# Mutating a minibinder against the rice dioxygenase DAO

The target is the Fe2OG dioxygenase domain of DAO, a 2-oxoglutarate-dependent dioxygenase from Oryza sativa subsp. japonica. Its site consists mainly of β-strands and neighboring loops, which a 91-residue minibinder meets chiefly with its fourth strand and second helix. All structures and binding outcomes here are computed predictions, not measurements.

Target sequence: WPCQFRMNRYNYTQDSVGSPGVQVHTDSGFLTVLQEDECVGGLEVLDPAAGEFVPVDPLPGSFVVNVGDVGQAWSNGRLHNVKHRVQCVAAVPRVSIAMFLLAP

Starting binder: MKRLIIKLKKLSDELFRAEVYVNGRYVMPMPVTVARRGNLTDFDADARKFFPSLKRAGLDVDIPDVFRIFLAFLKSPLSDRDSIVRLTFNR

Structure prediction before any mutation:
């Protein structure tokens, strides 16, 4: 299974609080397995029923799994690629590690 | 007991080279590209060769180990200087 790791460091300062860290997007691959910094937060997913972003609070020892564009296409639309964003919620460094499962 | 050492060398503002060692033996280089977008710094690595090469060198890692390795890598000072990541495995 082809995969890629992306490691993100958000170098937040006092003047970045309240600003977007990562603007809304979908992932391009099949699935994304994500682990975030347990203490910071800021990841939000779009709830399609409500049309609102919902925070995904960090849980110790857990992973977030997002369906990507290839995953939605592979499933003939039965799995939905999730729109998500990262907001700056504190003036501290935020780290995340994403494993992108690309395509079989 | 297995010891993983990754020596991260800065080649440019956009490129680092990771030199990977298992129990003191050099295993492989791993290029790491760096992109900065405002407050975000991305580090991109192709894991397809990295984990098979670790296994070939006698270090068999699971998915939590993978994230622990990359978390230690990410928390190292990836700024204007070289850095070293050291992890020990009891298997």
């Amino acid at each position: 299974w082809p995969c890629q790791f992306r490691m993100n460091r958000y170098n937040y300062t006092q003047d970045s609080v309240g600003s977007p860290g990562v603007q809304v997007h979908t992932d391009s691959g099949f699935l994304t397995v994500l682990q975030e910094d347990e203490c910071v937060g800021g990841l939000e997913v779009l709830d399609p029923a409500a049309g609102e972003f919902v925070p995904v609070d960090p849980l110790p020892g857990s992973f977030v799994v997002n369906v990507g564009d290839v995953g939605q296409a592979w499933s003939n639309g039965r799995l939905h690629n999730v729109k998500h964003r990262v907001q700056c919620v504190a003036a501290v460094p935020r780290v995340s590690i994403a494993m992108f499962l690309l395509a079989p | 007991m297995k010891r993983l050492i990754i020596k991260l060398k800065k080649l440019s503002d956009e490129l680092f080279r990771a030199e990977v060692y298992v129990n003191g033996r050099y295993v492989m280089p791993m290029p790491v590209t760096v992109a900065r977008r405002g407050n975000l710094t991305d580090f991109d690595a192709d894991a397809r060769k990295f984990f098979p090469s670790l296994k070939r060198a006698g270090l068999d890692v699971d998915i939590p180990d993978v994230f622990r390795i990359f978390l230690a890598f990410l928390k190292s000072p990836l700024s204007d200087r070289d850095s070293i990541v050291r992890l020990t495995f009891n298997r």

Each variant mutates the running best, initially the starting binder, and is compared with it. Mutations carry forward only where stated.

## L40->Y

Binder L40, on the fourth strand, rests against target N8 and Y10. With tyrosine there, the calculation shows no preference. The variant has no reliable pose, so the ring's contacts are unknown.

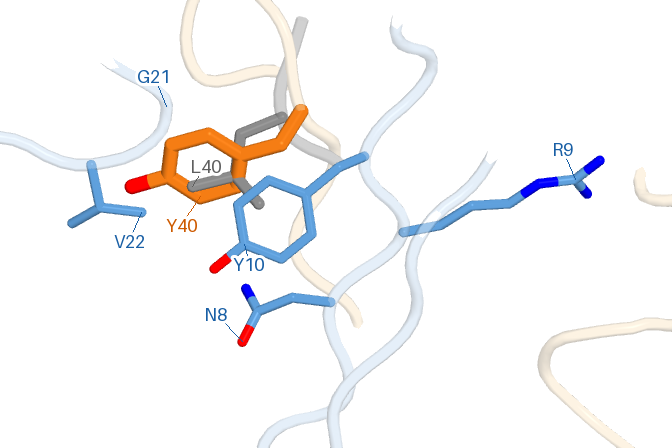
L40->Y near target N8 and Y10, with the old side chain gray, the new one orange and target residues blue. The close-ups each come from a single predicted structure, whose polar contacts are dashed; the text goes by what most predictions agree on, which may be fewer bonds.

## F67->I

Binder F67, on the second helix, covers target V33, Q35, F63, I97 and M99. The smaller, branched isoleucine is neither favored nor disfavored. Its placement is too uncertain to show whether it fills the same patch.

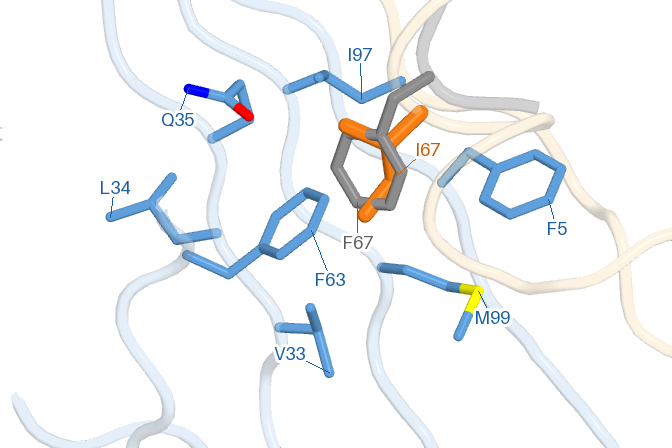
F67->I among target V33, Q35, F63, I97 and M99.

## L40->T

Threonine puts a small polar side chain where binder L40 touches target N8 and Y10. The prediction is essentially unchanged, again without a dependable pose to interpret.

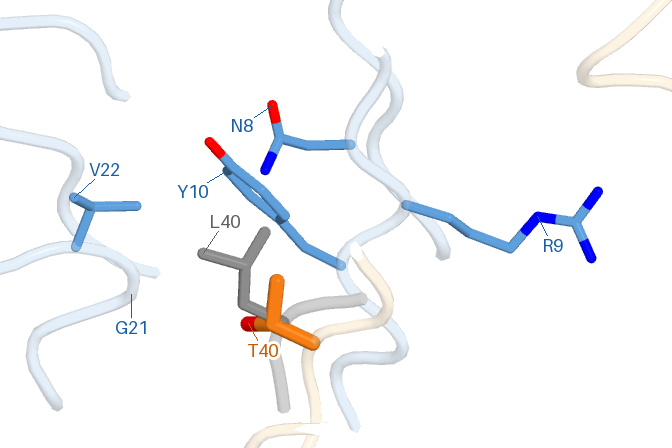
L40->T beside target N8, R9 and Y10.

## N39->L

Binder N39, in the loop before the fourth strand, touches target N11 and shares a backbone hydrogen bond with it. The calculation is indifferent to leucine. The new side chain meets target Y10 and the backbone bond survives, which may explain the tolerance.

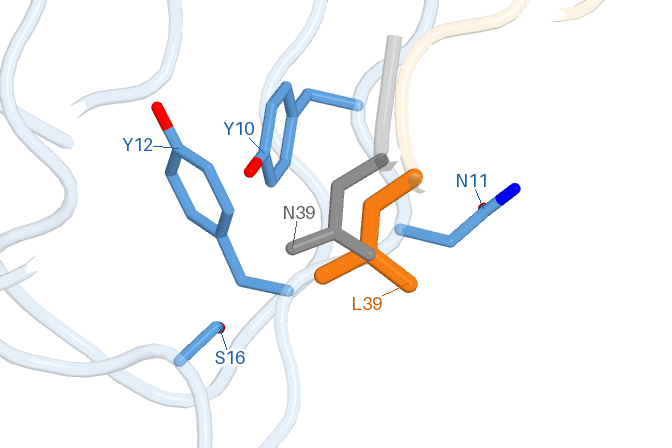
N39->L near target Y10 and N11.

## L71->R/L74->A

On the second helix, binder L71 touches target I97, while binder L74 contacts target M7, N8 and V95 and bonds through its backbone to target R9. The pair is favored by the calculation and becomes the running best.

Arginine retains the contact with target I97 and adds hydrogen bonds to the Q35 side chain and the backbone of Q35, E36 and V95. Alanine still reaches target M7 and R9. Arginine's long stem and polar tip plausibly suit this border between nonpolar and polar surface, although the variant does not separate the two mutations.

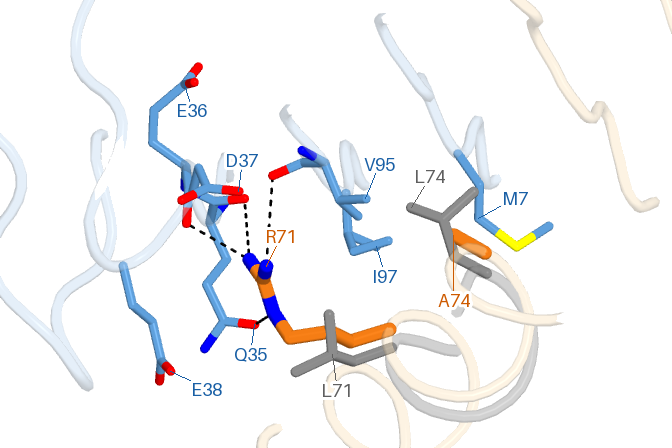
L71->R/L74->A with target M7, Q35, E36, V95 and I97.

## N39->M/F43->W/A45->Q

Binder N39 pairs with the backbone of target N11. On the fourth strand, binder F43 pairs with target M7 and lies against M7 and R9, while binder A45 grazes target F5 and M7. The calculation disfavors this combination.

The pose shifts: methionine now pairs with target M7 and tryptophan with target C3, and glutamine finds no lasting partner. Binder T41 also loses its backbone bond to target R9. The slipped strand pairing is a likely cause, but no single mutation can be blamed.

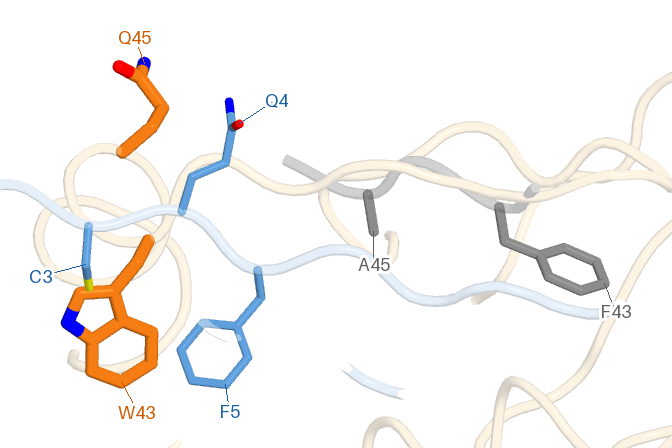
F43->W/A45->Q near target C3, Q4 and F5, with the old binder laid onto the new pose.

## F43->W/A45->P/V66->A

Binder F43 lies on target M7 and R9, binder A45 brushes target F5 and M7, and binder V66 reaches target F5 from the second helix. This set is favored and carries forward.

Tryptophan keeps the backbone pairing with target M7, proline settles against target F5 and M7, and alanine still touches F5. Proline's closer nonpolar packing may help, though its contribution is not isolated. Tryptophan appears in both this variant and the previous one, so it does not by itself force the strand to slip.

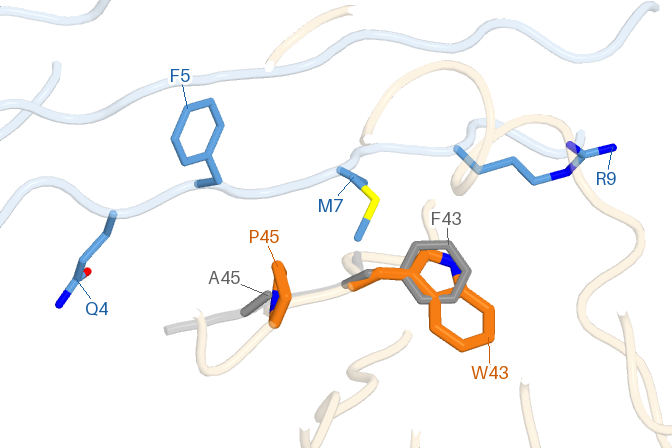
F43->W/A45->P against target F5, M7 and R9.

## D42->T

Binder D42, in the fourth strand, touches target R6 and hydrogen-bonds to target N8. Threonine makes no appreciable difference to the calculation. It keeps the R6 contact without the N8 bond, suggesting that this bond is dispensable or offset elsewhere.

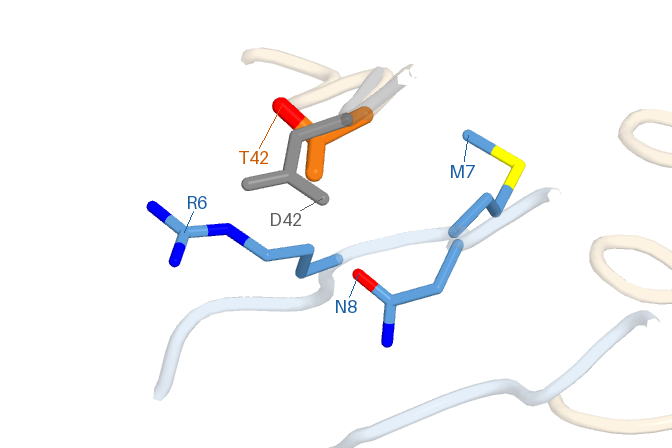
D42->T beside target R6 and N8.

## F70->L

Binder F70 projects from the second helix onto target F5, M7 and I97. Leucine is strongly disfavored. It touches the same residues, but binder P45 loses target F5 and binder D44 loses its salt bridge to target R6. The broad aromatic ring probably fills this hydrophobic patch, and supports nearby contacts, in a way leucine cannot.

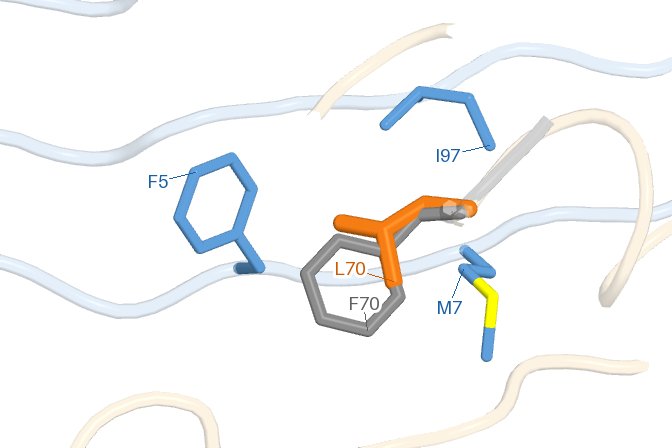
F70->L against target F5, M7 and I97.

## N39->S

Serine shortens binder N39, which lies against target N11 and pairs with its backbone. The result is level with the running best. Serine touches target Y12 and hydrogen-bonds to target S16, while the backbone pairing, probably the more important feature, persists.

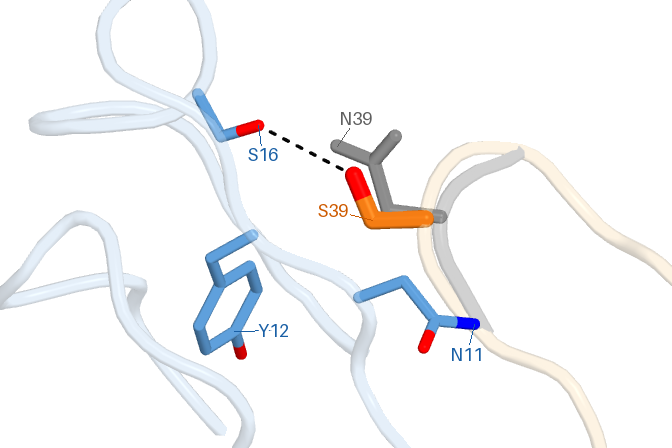
N39->S near target N11, Y12 and S16.

## F73->M

Binder F73, on the second helix, contacts target M7. The calculation slightly favors methionine, which joins the running best. Its partner is still target M7. A flexible chain may fit there more comfortably, but the contacts do not explain the gain.

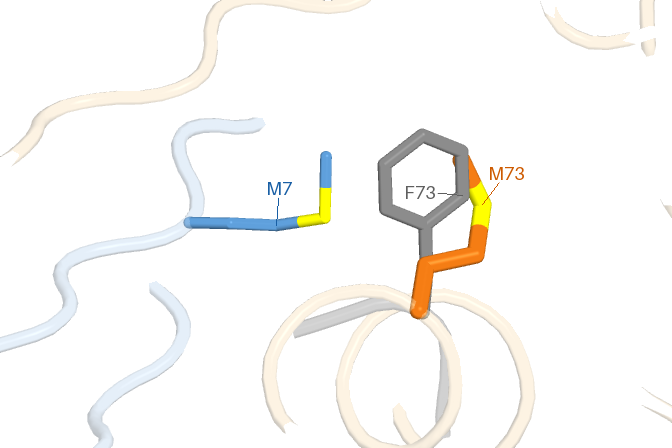
F73->M beside target M7.

## D42->T in the M73 background

Binder D42 now forms a salt bridge with target R6 as well as its bond to target N8. Once more, threonine leaves the prediction about where it was. It gives up both polar interactions but stays against R6, so a negative charge seems unnecessary here.

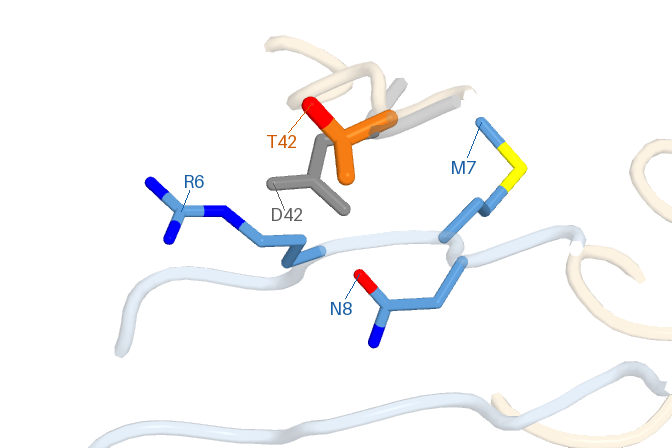
D42->T with target R6, M7 and N8.

## T41->I

Binder T41 pairs with target R9, backbone to backbone. Isoleucine is neutral in the calculation. The bond remains, as might be expected when one β-branched, strand-forming residue replaces another.

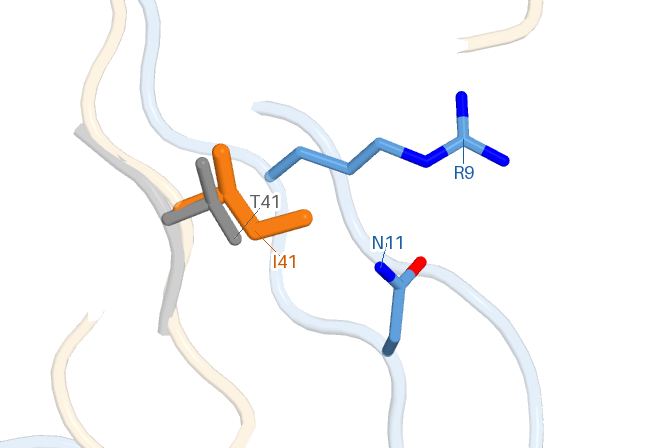
T41->I near target R9 and N11.

## F16->W/K75->D/R91->Q

Binder F16, on the second strand, and the terminal R91 have no consistent target partners. Binder K75, on the second helix, makes a backbone hydrogen bond to target R9. Together the mutations are neither favored nor disfavored. Aspartate only skims target V95 and the other new residues remain unengaged, suggesting that these positions are peripheral.

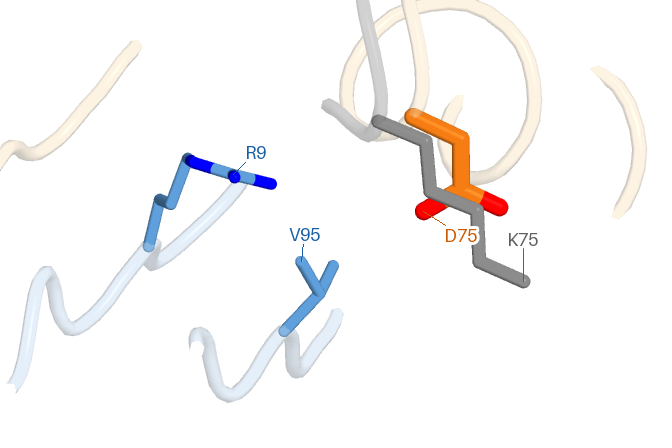
K75->D near target R9 and V95.

## R71->F

In the running best, binder R71 hydrogen-bonds to target Q35 and the E36 backbone and lies against target E38 and I97. Phenylalanine is disfavored by the calculation. Its ring contacts target Q35, E36, V95, S96 and I97 but cannot make those bonds. This single mutation supports the inference that arginine's polar, positive tip suits the target's acidic loop better than nonpolar packing alone.

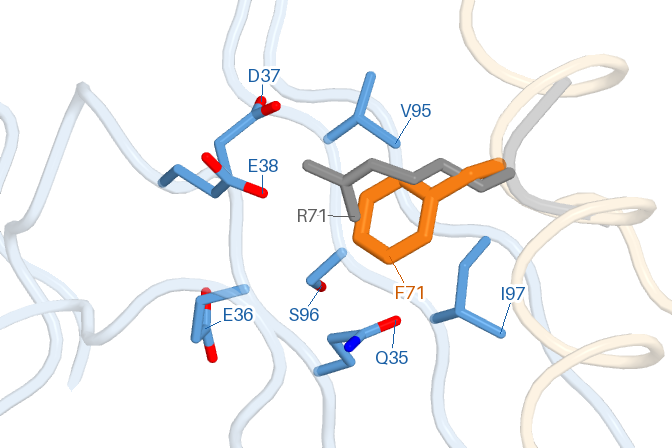
R71->F among target Q35, E36, E38, V95 and I97.

## L78->S

Binder L78 sits in a loop with no sustained target contact. Serine is slightly favored and is carried forward. It too stays clear of the target. Binder K75 gains a contact with target V95, but the reason for the small improvement is unclear.

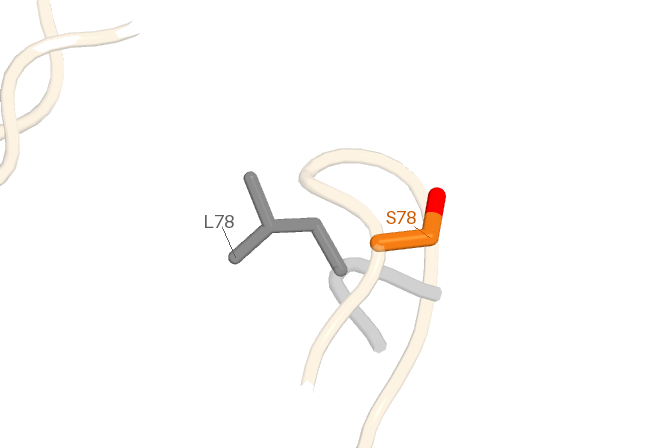
L78->S, with no target residue close enough to be drawn.

## N39->L/D42->T/K75->L

Binder N39 now pairs with target N11, touches Y12 and hydrogen-bonds to S16. Binder D42 meets target R6 and N8, and binder K75 touches target V95. The calculation finds little to choose between this variant and the running best.

The bonds to target S16 and N8 disappear, but the N11 pairing and the packing on Y12, R6 and V95 remain. Binder R71 also regains bonds to target Q35, which may offset the losses.

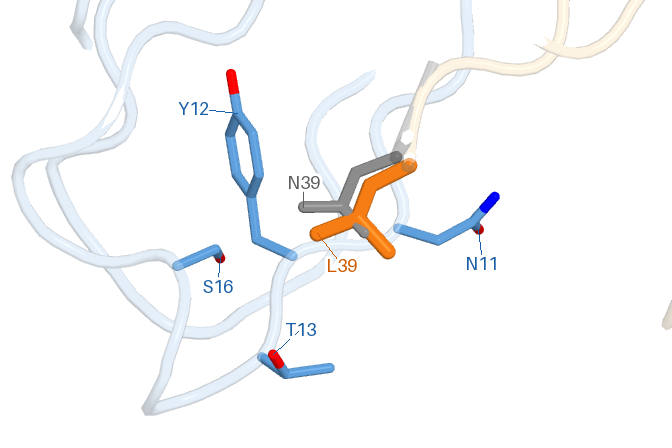
N39->L near target N11, Y12 and S16.

## What the target wants from a binder

The best design carries F43->W/A45->P/V66->A/L71->R/F73->M/L74->A/L78->S. The calculation strongly favors it over the start, and its interface is predicted with confidence.

Final binder: MKRLIIKLKKLSDELFRAEVYVNGRYVMPMPVTVARRGNLTDWDPDARKFFPSLKRAGLDVDIPDAFRIFRAMAKSPSSDRDSIVRLTFNR

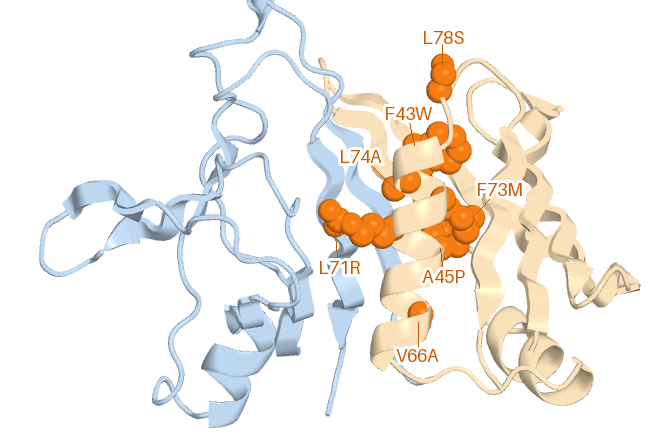
The whole final complex, with the target pale blue, the binder pale orange and side chains that differ from the start as orange spheres.

The predictions favor a strand held in register, with the backbone of binder positions 39, 41 and 43 paired to target N11, R9 and M7. Side chains at binder positions 39, 41 and 42 tolerate change as long as that pairing holds.

Beside the strand, they favor hydrophobic cover over target F5, M7 and I97. The clearest preference is for phenylalanine over leucine at binder position 70, with a slight preference for methionine at 73. Binder W43, P45 and A66 are supported only as a group, and A74 only alongside R71. Binder F67 extends the cover toward target V33, F63 and M99, though its ring is not shown to be essential. Where the patch meets target Q35 and the acidic loop, arginine is preferred at binder position 71, even though its hydrogen bonds vary between models and are absent from the final one.

The changes to avoid, by these predictions, are trading the ring at binder position 70 for a smaller aliphatic chain, making position 71 purely hydrophobic, and combining mutations that shift the strand pairing.